Side-chain replacements in a nanobody directed at a DUF3343 protein

The target was a DUF3343 domain-containing protein from Eubacteriales.

Target sequence: MEKFMFIAFRSREHTVKFFEEMRSRGIVGTVINTPREAEAGCGLSVRFSPRQKNAVLSILERHGFSSFIGVFEATATDGKRFVRPA

Starting nanobody (VHH), numbered sequentially along the chain: QVQLVESGGGSVQAGGSLRLSCVASGDSGILRLFGWFRQAPGKEREGVAALRRNDGKTYYADSVKGRFTVSLDNAKNTVYLQMNSLKPEDTALYYCAAGILMPDAVLDESNYKYWGQGTQVTVSA

Predicted starting complex, target first:
């Protein structure tokens, strides 16, 4: 069982910019294709540990990202992935 | 800075209707959850209605189902609460609230970061 979060954007440029802001603050994350289960369309997201949730939200609140879709939780078990809005 | 400002409160007789409005200013597009809460004198604040921005799904407390309708005008960034068939028990200070996340407990006030100042609704018998 593996649990992670991701923040999704419609704009690739916004995802990259958000990732760079996370890196500048020492927040570990990985750019991923947005999981289909989020029903957020084709795009990129930044995956991060749930422990980083408040720090990630702080970036979002301070900078604003007009293509922001949502923050999601994902659980991977037995080769299956379950995604829900956080 | 996100700010929520309610309007539309007032006094009506039982059976009447009111429409509350809540304008969300300073929202750069990050608000995902909108809620209406109310607090009557001497009581705890309670969730009344909520709306998820992404899919438009709405939620209501049992005490208001069928009488109240929450809606969102995305172009105006304004949330509405249409209150019909009002009862004296609906008398309260009504708050607009908003959040960035969309947890399952949408009528739990702990899931809302931004709050308005409240607008008074008074329903006389």
């Amino acid at each position: 069982m593996e649990k992670f979060m991701f923040i999704a954007f419609r704009s690739r440029e916004h995802t990259v910019k958000f990732f760079e802001e996370m890196r500048s603050r020492g927040i570990v994350g990985t750019v991923i294709n947005t999981p289909r289960e989020a029903e957020a369309g084709c795009g990129l997201s930044v995956r991060f540990s749930p422990r980083q949730k408040n720090a990630v939200l702080s970036i979002l609140e301070r900078h604003g990202f007009s293509s922001f879709i949502g923050v999601f939780e994902a659980t991977a078990t037995d080769g299956k992935r379950f995604v829900r809005p956080a | 800075q996100v700010q929520l400002v309610e309007s539309g409160g007032g006094s009506v007789q039982a059976g009447g209707s009111l429409r509350l409005s809540c304008v969300a200013s300073g929202d750069s597009g990050i608000l995902r959850l909108f809620g209406w809460f109310r607090q009557a004198p001497g009581k705890e604040r309670e969730g009344v209605a909520a709306l998820r921005r992404n899919d438009g799904k709405t939620y209501y407390a049992d005490s208001v189902k069928g009488r109240f309708t929450v809606s969102l005008d995305n172009a105006k960034n304004t949330v509405y609460l249409q209150m019909n068939s009002l009862k004296p028990e609906d008398t309260a200070l009504y708050y607009c609230a908003a959040g960035i996340l969309m947890p399952d407990a949408v009528l739990d006030e702990s899931n809302y970061k931004y709050w308005g100042q409240g607008t008074q609704v008074t329903v006389s018998a």

All structures and effects on binding were computed, and none was tested by experiment.

(1) The first mutant carried I100L in the binder's CDR3, where isoleucine had rested against L57 and E61 on a target helix. Predicted binding was enhanced, and the mutant became the current lead. Leucine kept both contacts, while binder Y114 gained a hydrogen bond to target E61. Moving the side-chain branch away from the backbone may have let these neighbors settle more favorably.

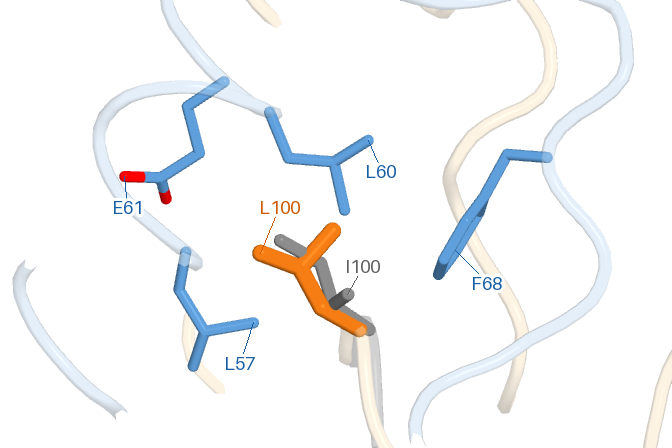
I100L beside target L57, L60, E61 and F68, with the old side chain gray, the new one orange and target residues blue. Dashes in these pictures mark polar contacts in a single prediction; the text follows the consensus of the predictions, so the two can differ.

(2) I30N+R32D+Y114F altered CDR1 and CDR3. Binder I30 had touched target L60 and F68, R32 had lain against target F68 and hydrogen-bonded to the F68 and I69 backbone, and Y114 had bonded to target E61. With these replacements, the binder's predicted hold loosened greatly. No reliable pose emerged. Aspartate cannot donate arginine's hydrogen bonds, asparagine is less suited to a nonpolar patch, and phenylalanine lacks tyrosine's hydroxyl, so any could have contributed.

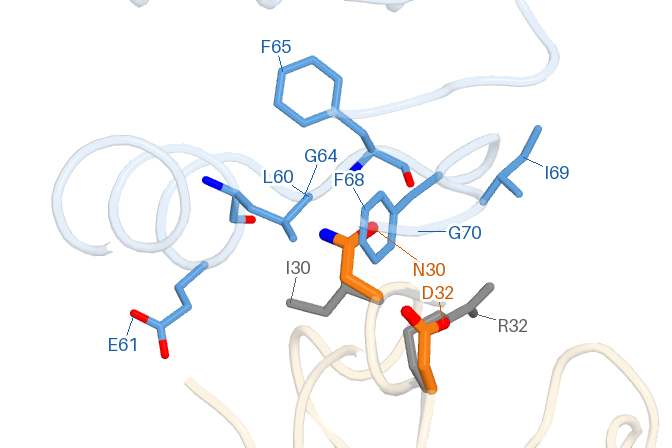
I30N+R32D laid onto the earlier design's pose, near target L60, F68 and I69.

(3) In R32Q+M102F+D104E, the binder's backbone-binding R32 was replaced along with two CDR3 residues: M102, which had leaned on target P85, and D104, which had grazed target R84. The modeled complex seemed far more loosely bound. Its geometry was too uncertain to assign contacts. The shorter, neutral glutamine may have failed to reach the target backbone, although its effect was not isolated.

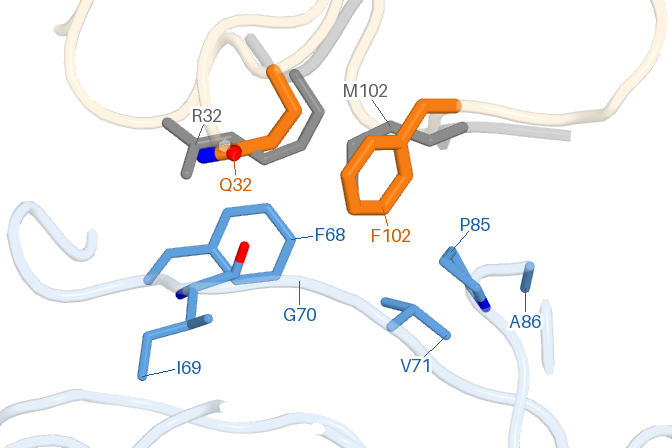
R32Q+M102F with target F68, I69, P85 and A86.

(4) I30F+M102F+K113R was examined at binder positions that had contacted target L60 and F68, P85, and E61, respectively, the last through a salt bridge. Predicted binding was sharply diminished, and the binder could not be placed with confidence. Since arginine preserved the positive charge, crowding by one or both new rings was a plausible cause.

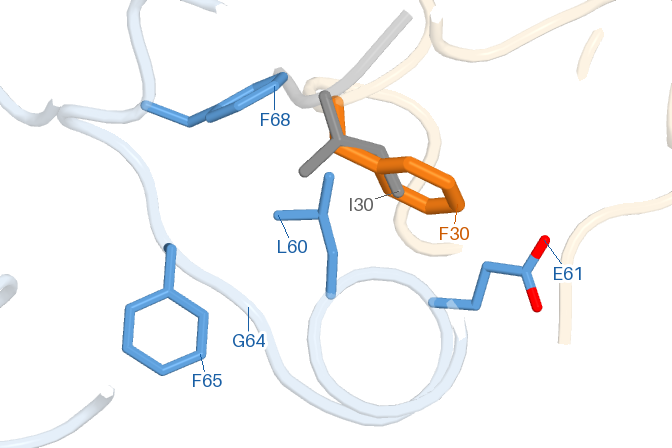
I30F with target L60, E61, G64, F65 and F68.

(5) S28R+R32K+N54T+L101F spanned all three CDRs. Binder S28 had touched target G64, binder R32 and N54 had both bonded to the backbone of target I69, and binder L101 had nestled among target L57, V71 and A86. The computed hold slackened greatly, and no dependable binding geometry was found. Disturbed backbone bonding or excess bulk at position 101 could have been responsible.

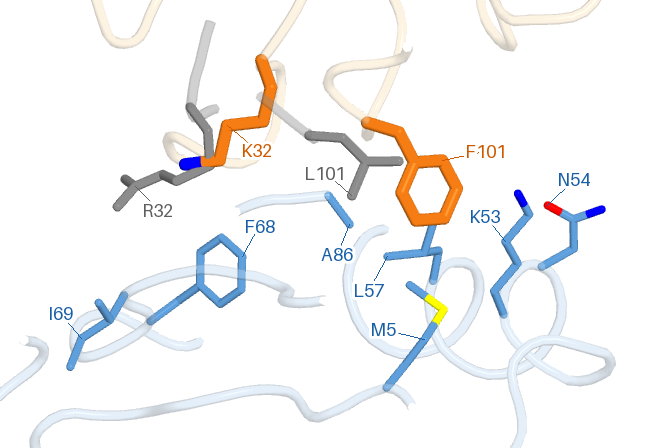
L101F+R32K with target residues including L57, F68, I69 and A86.

(6) S28G+N54S+K113R changed the binder side chains that had met target G64, the I69 backbone and E61, respectively. The modeled complex seemed much more loosely bound. Binder G28 and S54 made no lasting contact, whereas R113 kept the salt bridge and also reached target L57. Binder L101 and Y114 gained packing against target K53 and E61, respectively. Shortening the CDR1 and CDR2 side chains apparently cost more than these additions returned.

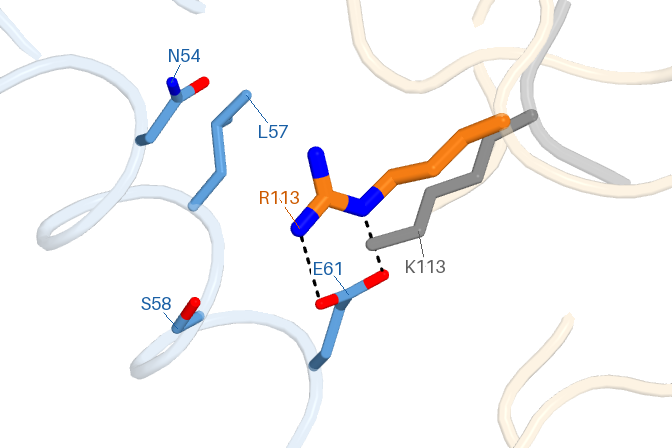
K113R with target N54, L57, S58 and E61.

(7) D27H+L107F+K113R was examined next. Binder D27 in CDR1 and L107 in CDR3 had lacked stable target contacts, while K113 had paired with target E61. Predicted binding was enhanced, and all three replacements joined I100L in the current lead. H27 hydrogen-bonded to the backbone of target E61 and lay against target H63 and G64. R113 retained the salt bridge, and F107 stayed off the interface. Binder I30 and Y114 added packing against target G64 and E61, respectively. Exchanging an acid near target E61 for a ring that can donate a hydrogen bond was a likely, though unisolated, benefit. The result also suggested that K113R was not the main liability in mutant 6.

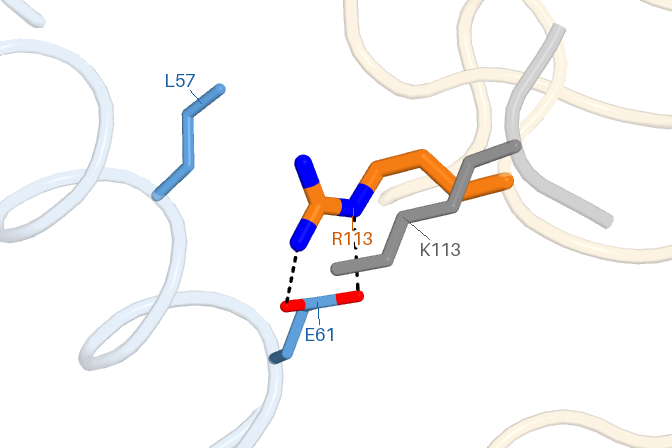
K113R with target L57 and E61.

(8) I30L+R32K+L101V+Y114F made conservative changes to the binder. I30 had touched target L60, E61, G64 and F68; R32 the F68 and I69 backbone; L101 target L57, V71 and A86; and Y114 target E61. The predicted hold loosened markedly. L30 and V101 kept most or all of their partners, but K32 bonded only to F68, and F114 lost the hydrogen bond to E61. Binder L30, L100 and R113 no longer packed against E61, although R113 gained a bond to target S58. Similar side chains thus seemed unable to reproduce the specific polar contacts.

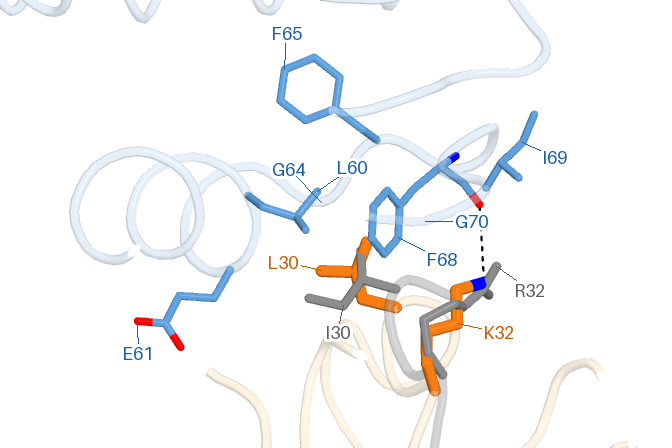
I30L+R32K with target L60, G64, F68 and I69.

(9) E109P replaced a binder CDR3 glutamate that had no persistent contact with the target. The modeled complex seemed about as tightly bound, and the current lead was retained. Proline made no contact either, suggesting that this part of the loop tolerated both the lost charge and a stiffer backbone.

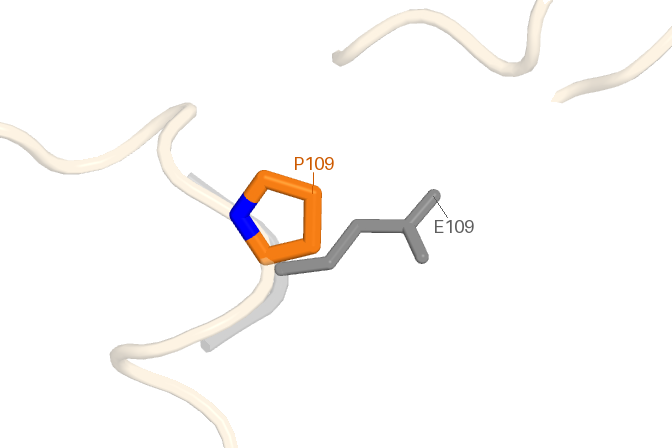
E109P, with no target residue close enough to be drawn.

(10) D104R reversed the charge of a binder CDR3 residue that made no regular target contact in the current lead. Predicted binding was essentially unaffected, and the mutant was set aside. R104 lay near the similarly charged target R84. Any repulsion may have been eased by solvent and the flexibility of both side chains.

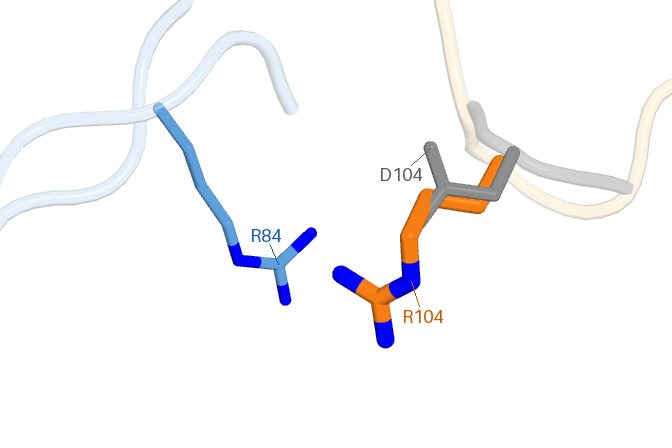
D104R with target R84.

(11) H27R+I30V+R32E+R113F replaced binder residues that had engaged the target from L60 to I69, including the salt-bridge partner of E61. The expected hold weakened greatly, and the model gave no trustworthy pose. Glutamate cannot donate hydrogen bonds to backbone carbonyls, and phenylalanine cannot pair with an acid, so polar anchors were probably lost in both CDR1 and CDR3.

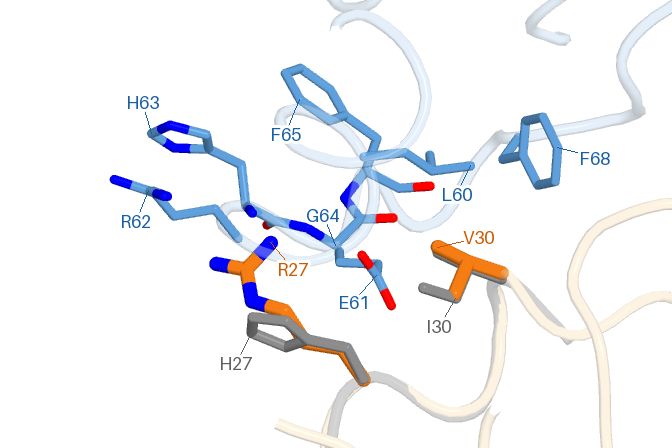
I30V+H27R laid onto the earlier design's pose, near target L60, E61, H63, G64 and F68.

(12) G29T added a side chain at a binder CDR1 position that had no consistent target contact. The modeled complex seemed about as tightly bound, leaving the current lead unchanged. Threonine only brushed target S66, presumably too lightly to matter.

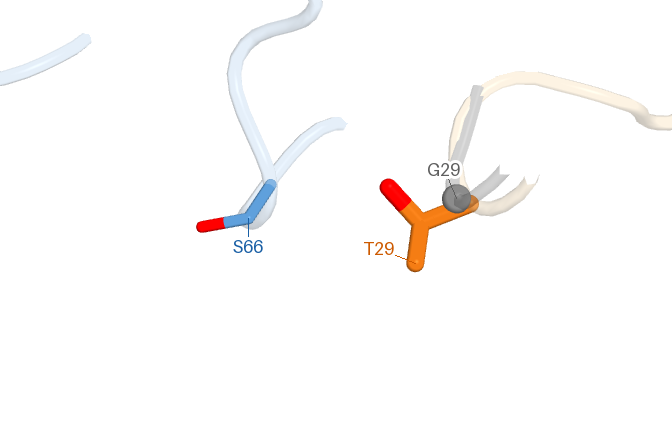
G29T with target S66.

(13) H27Y+I30Q+M102V was examined where binder H27 had bonded to the target E61 backbone, I30 had covered the patch around target L60 and F68, and M102 had met target P85. Predicted binding was strongly diminished. Y27 still touched target H63 and G64 but lost the hydrogen bond. Q30 bonded to the backbone of target L60 and F65, and V102 added a main-chain bond to target A86, while binder N54 lost its bond to target I69. The new bonds may not have repaid those lost and the cost of burying a polar amide.

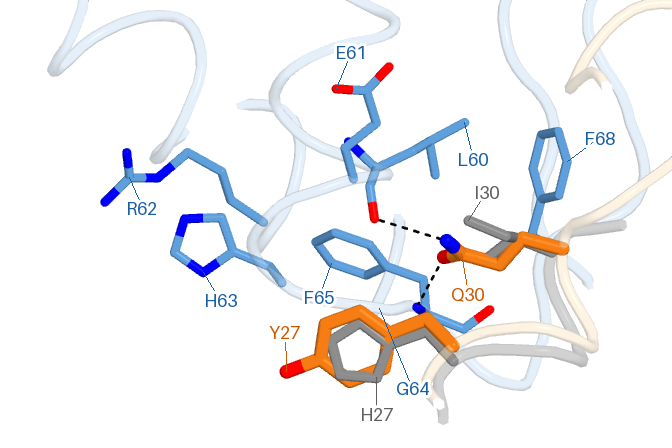
I30Q+H27Y with target L60, E61, H63, G64, F65 and F68.

(14) R113Y replaced the binder arginine that had lain along target E61 and formed a salt bridge with it. With tyrosine present, the predicted hold loosened greatly. The ring touched target L57 instead of E61. This single replacement tied the loss to position 113, most likely because nonpolar packing could not substitute for the charge pair.

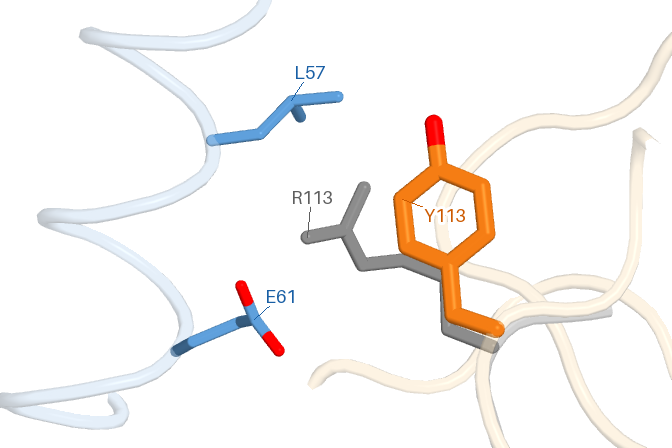
R113Y with target L57 and E61.

(15) G29T+R52Y+G99S+D104R involved binder residues outside the main contacts. R52 in CDR2 had only skimmed target P85, and the others had no stable target partner. The modeled complex seemed more tightly bound, and all four replacements entered the current lead. T29 brushed target S66, R104 lay near target R84, and neither Y52 nor S99 engaged the target. Binder I30, L100 and R113 lost packing against target E61, though the salt bridge remained. The contacts did not explain the gain. Since G29T and D104R had each been neutral alone, R52Y, G99S or the combination may have helped by shaping the loops.

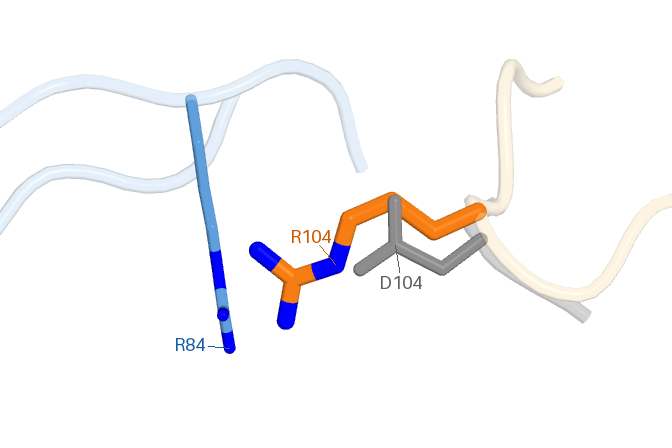
D104R with target R84.

(16) H27T+R32W+L101M+M102Y was then examined. In the current lead, H27 touched target H63 and G64 and now bonded to the R62 backbone, R32 held the target F68 and I69 backbone, and L101 and M102 covered target L57, V71, P85 and A86. Predicted binding was greatly diminished, and the binder adopted a different pose. T27 lost contact, and W32 lay against target L60 and F68 without hydrogen bonds. M101 moved to target G70, F72 and P85, and Y102 to target F68, with a main-chain bond to I69. Lost anchors and added bulk probably disfavored the earlier arrangement.

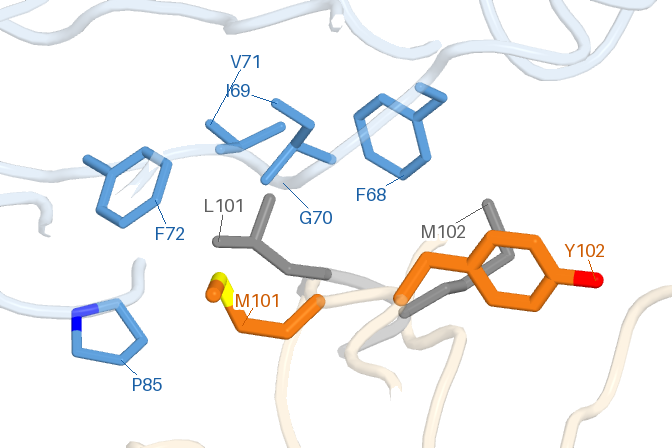
L101M+M102Y with the old binder laid onto the new pose, near target F68, I69, G70, F72 and P85.

(17) H27D+T29N+I30F was confined to the binder's CDR1, where H27 had engaged target R62 through G64, T29 had grazed target S66, and I30 had touched target L60, G64 and F68. The computed hold became much looser. D27 scarcely reached G64, N29 made no lasting contact, and F30 lay against L60, E61 and F68. Packing against target E61 returned for binder L100 and R113 but was lost for Y114. Losing histidine's contacts was a likely cost, perhaps compounded by the larger residue at position 30.

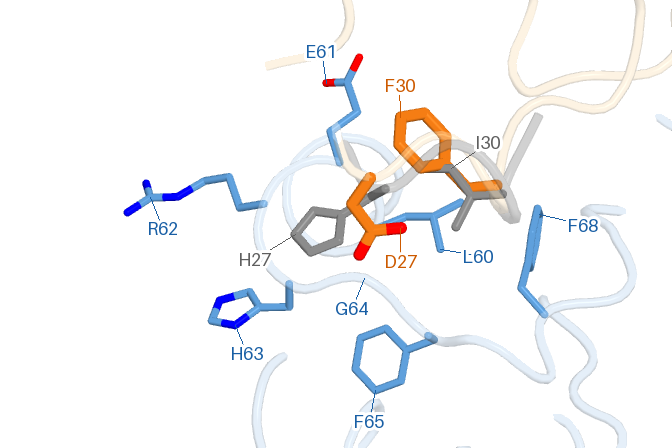
I30F+H27D with target L60, E61, R62, H63, G64 and F68.

(18) H27D+S99A+L100I+R113K replaced the same binder histidine, together with the noncontacting S99, L100 against target L57, and R113 paired with target E61. The modeled complex seemed far more loosely bound. D27 made only glancing contacts with target E61, H63 and G64, and A99 made none. I100 shifted to target E61 and F68, and K113 kept the salt bridge. Binder I30 gained packing against E61, while Y114 lost it. H27D, shared with mutant 17, was again a plausible cause, although the other replacements could have contributed.

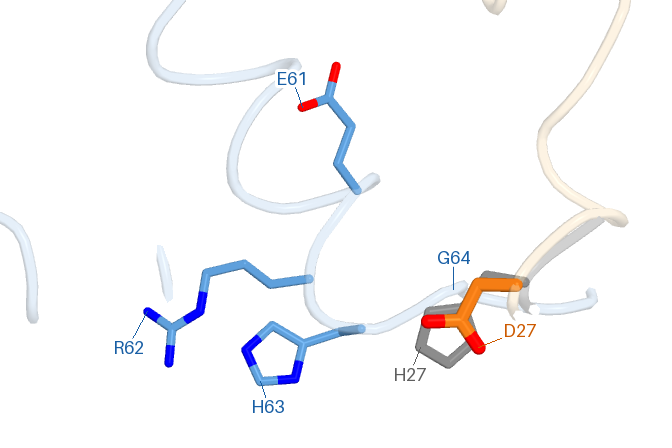
H27D with target E61, R62, H63 and G64.

The best design overall was mutant 15, which carried D27H+G29T+R52Y+G99S+I100L+D104R+L107F+K113R. It was predicted to bind far better than the starting nanobody, and its interface was modeled with confidence.

Final sequence: QVQLVESGGGSVQAGGSLRLSCVASGHSTILRLFGWFRQAPGKEREGVAALYRNDGKTYYADSVKGRFTVSLDNAKNTVYLQMNSLKPEDTALYYCAASLLMPRAVFDESNYRYWGQGTQVTVSA

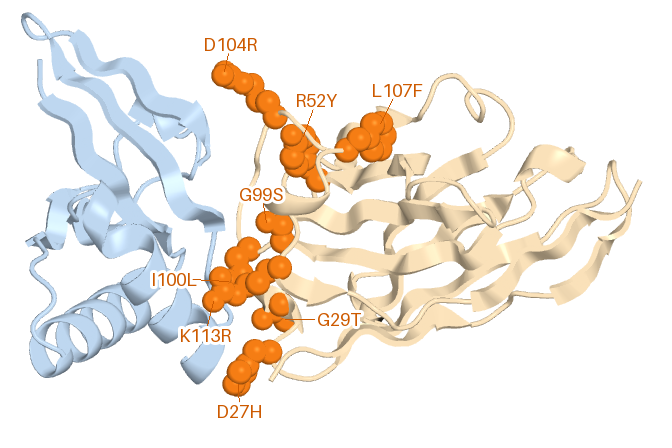
The whole final complex, with the target pale blue, the binder pale orange and side chains that differ from the start as orange spheres.

The predictions favored a binder that combined polar anchors with aliphatic packing. The clearest requirement was a positive side chain at binder position 113 to pair with target E61, accompanied by a hydrogen bond from Y114. Binder H27 was favored at the end of the target helix, near R62 to G64, and binder R32 and N54 supplied hydrogen bonds to the target backbone around F68 and I69. Nonpolar contacts came from binder I30 against target L60 and F68, L100 against target L57, L101 among target L57, V71 and A86, and M102 against target P85. Apart from positions 100 and 113, these preferences were inferred from mutants with several replacements.

The models tolerated the single replacements at binder positions 29, 104 and 109. They disfavored removing the charge at 113, as well as combinations that replaced H27 or R32, altered binder N54, put polar or aromatic residues at 30, or introduced rings at 101 or 102.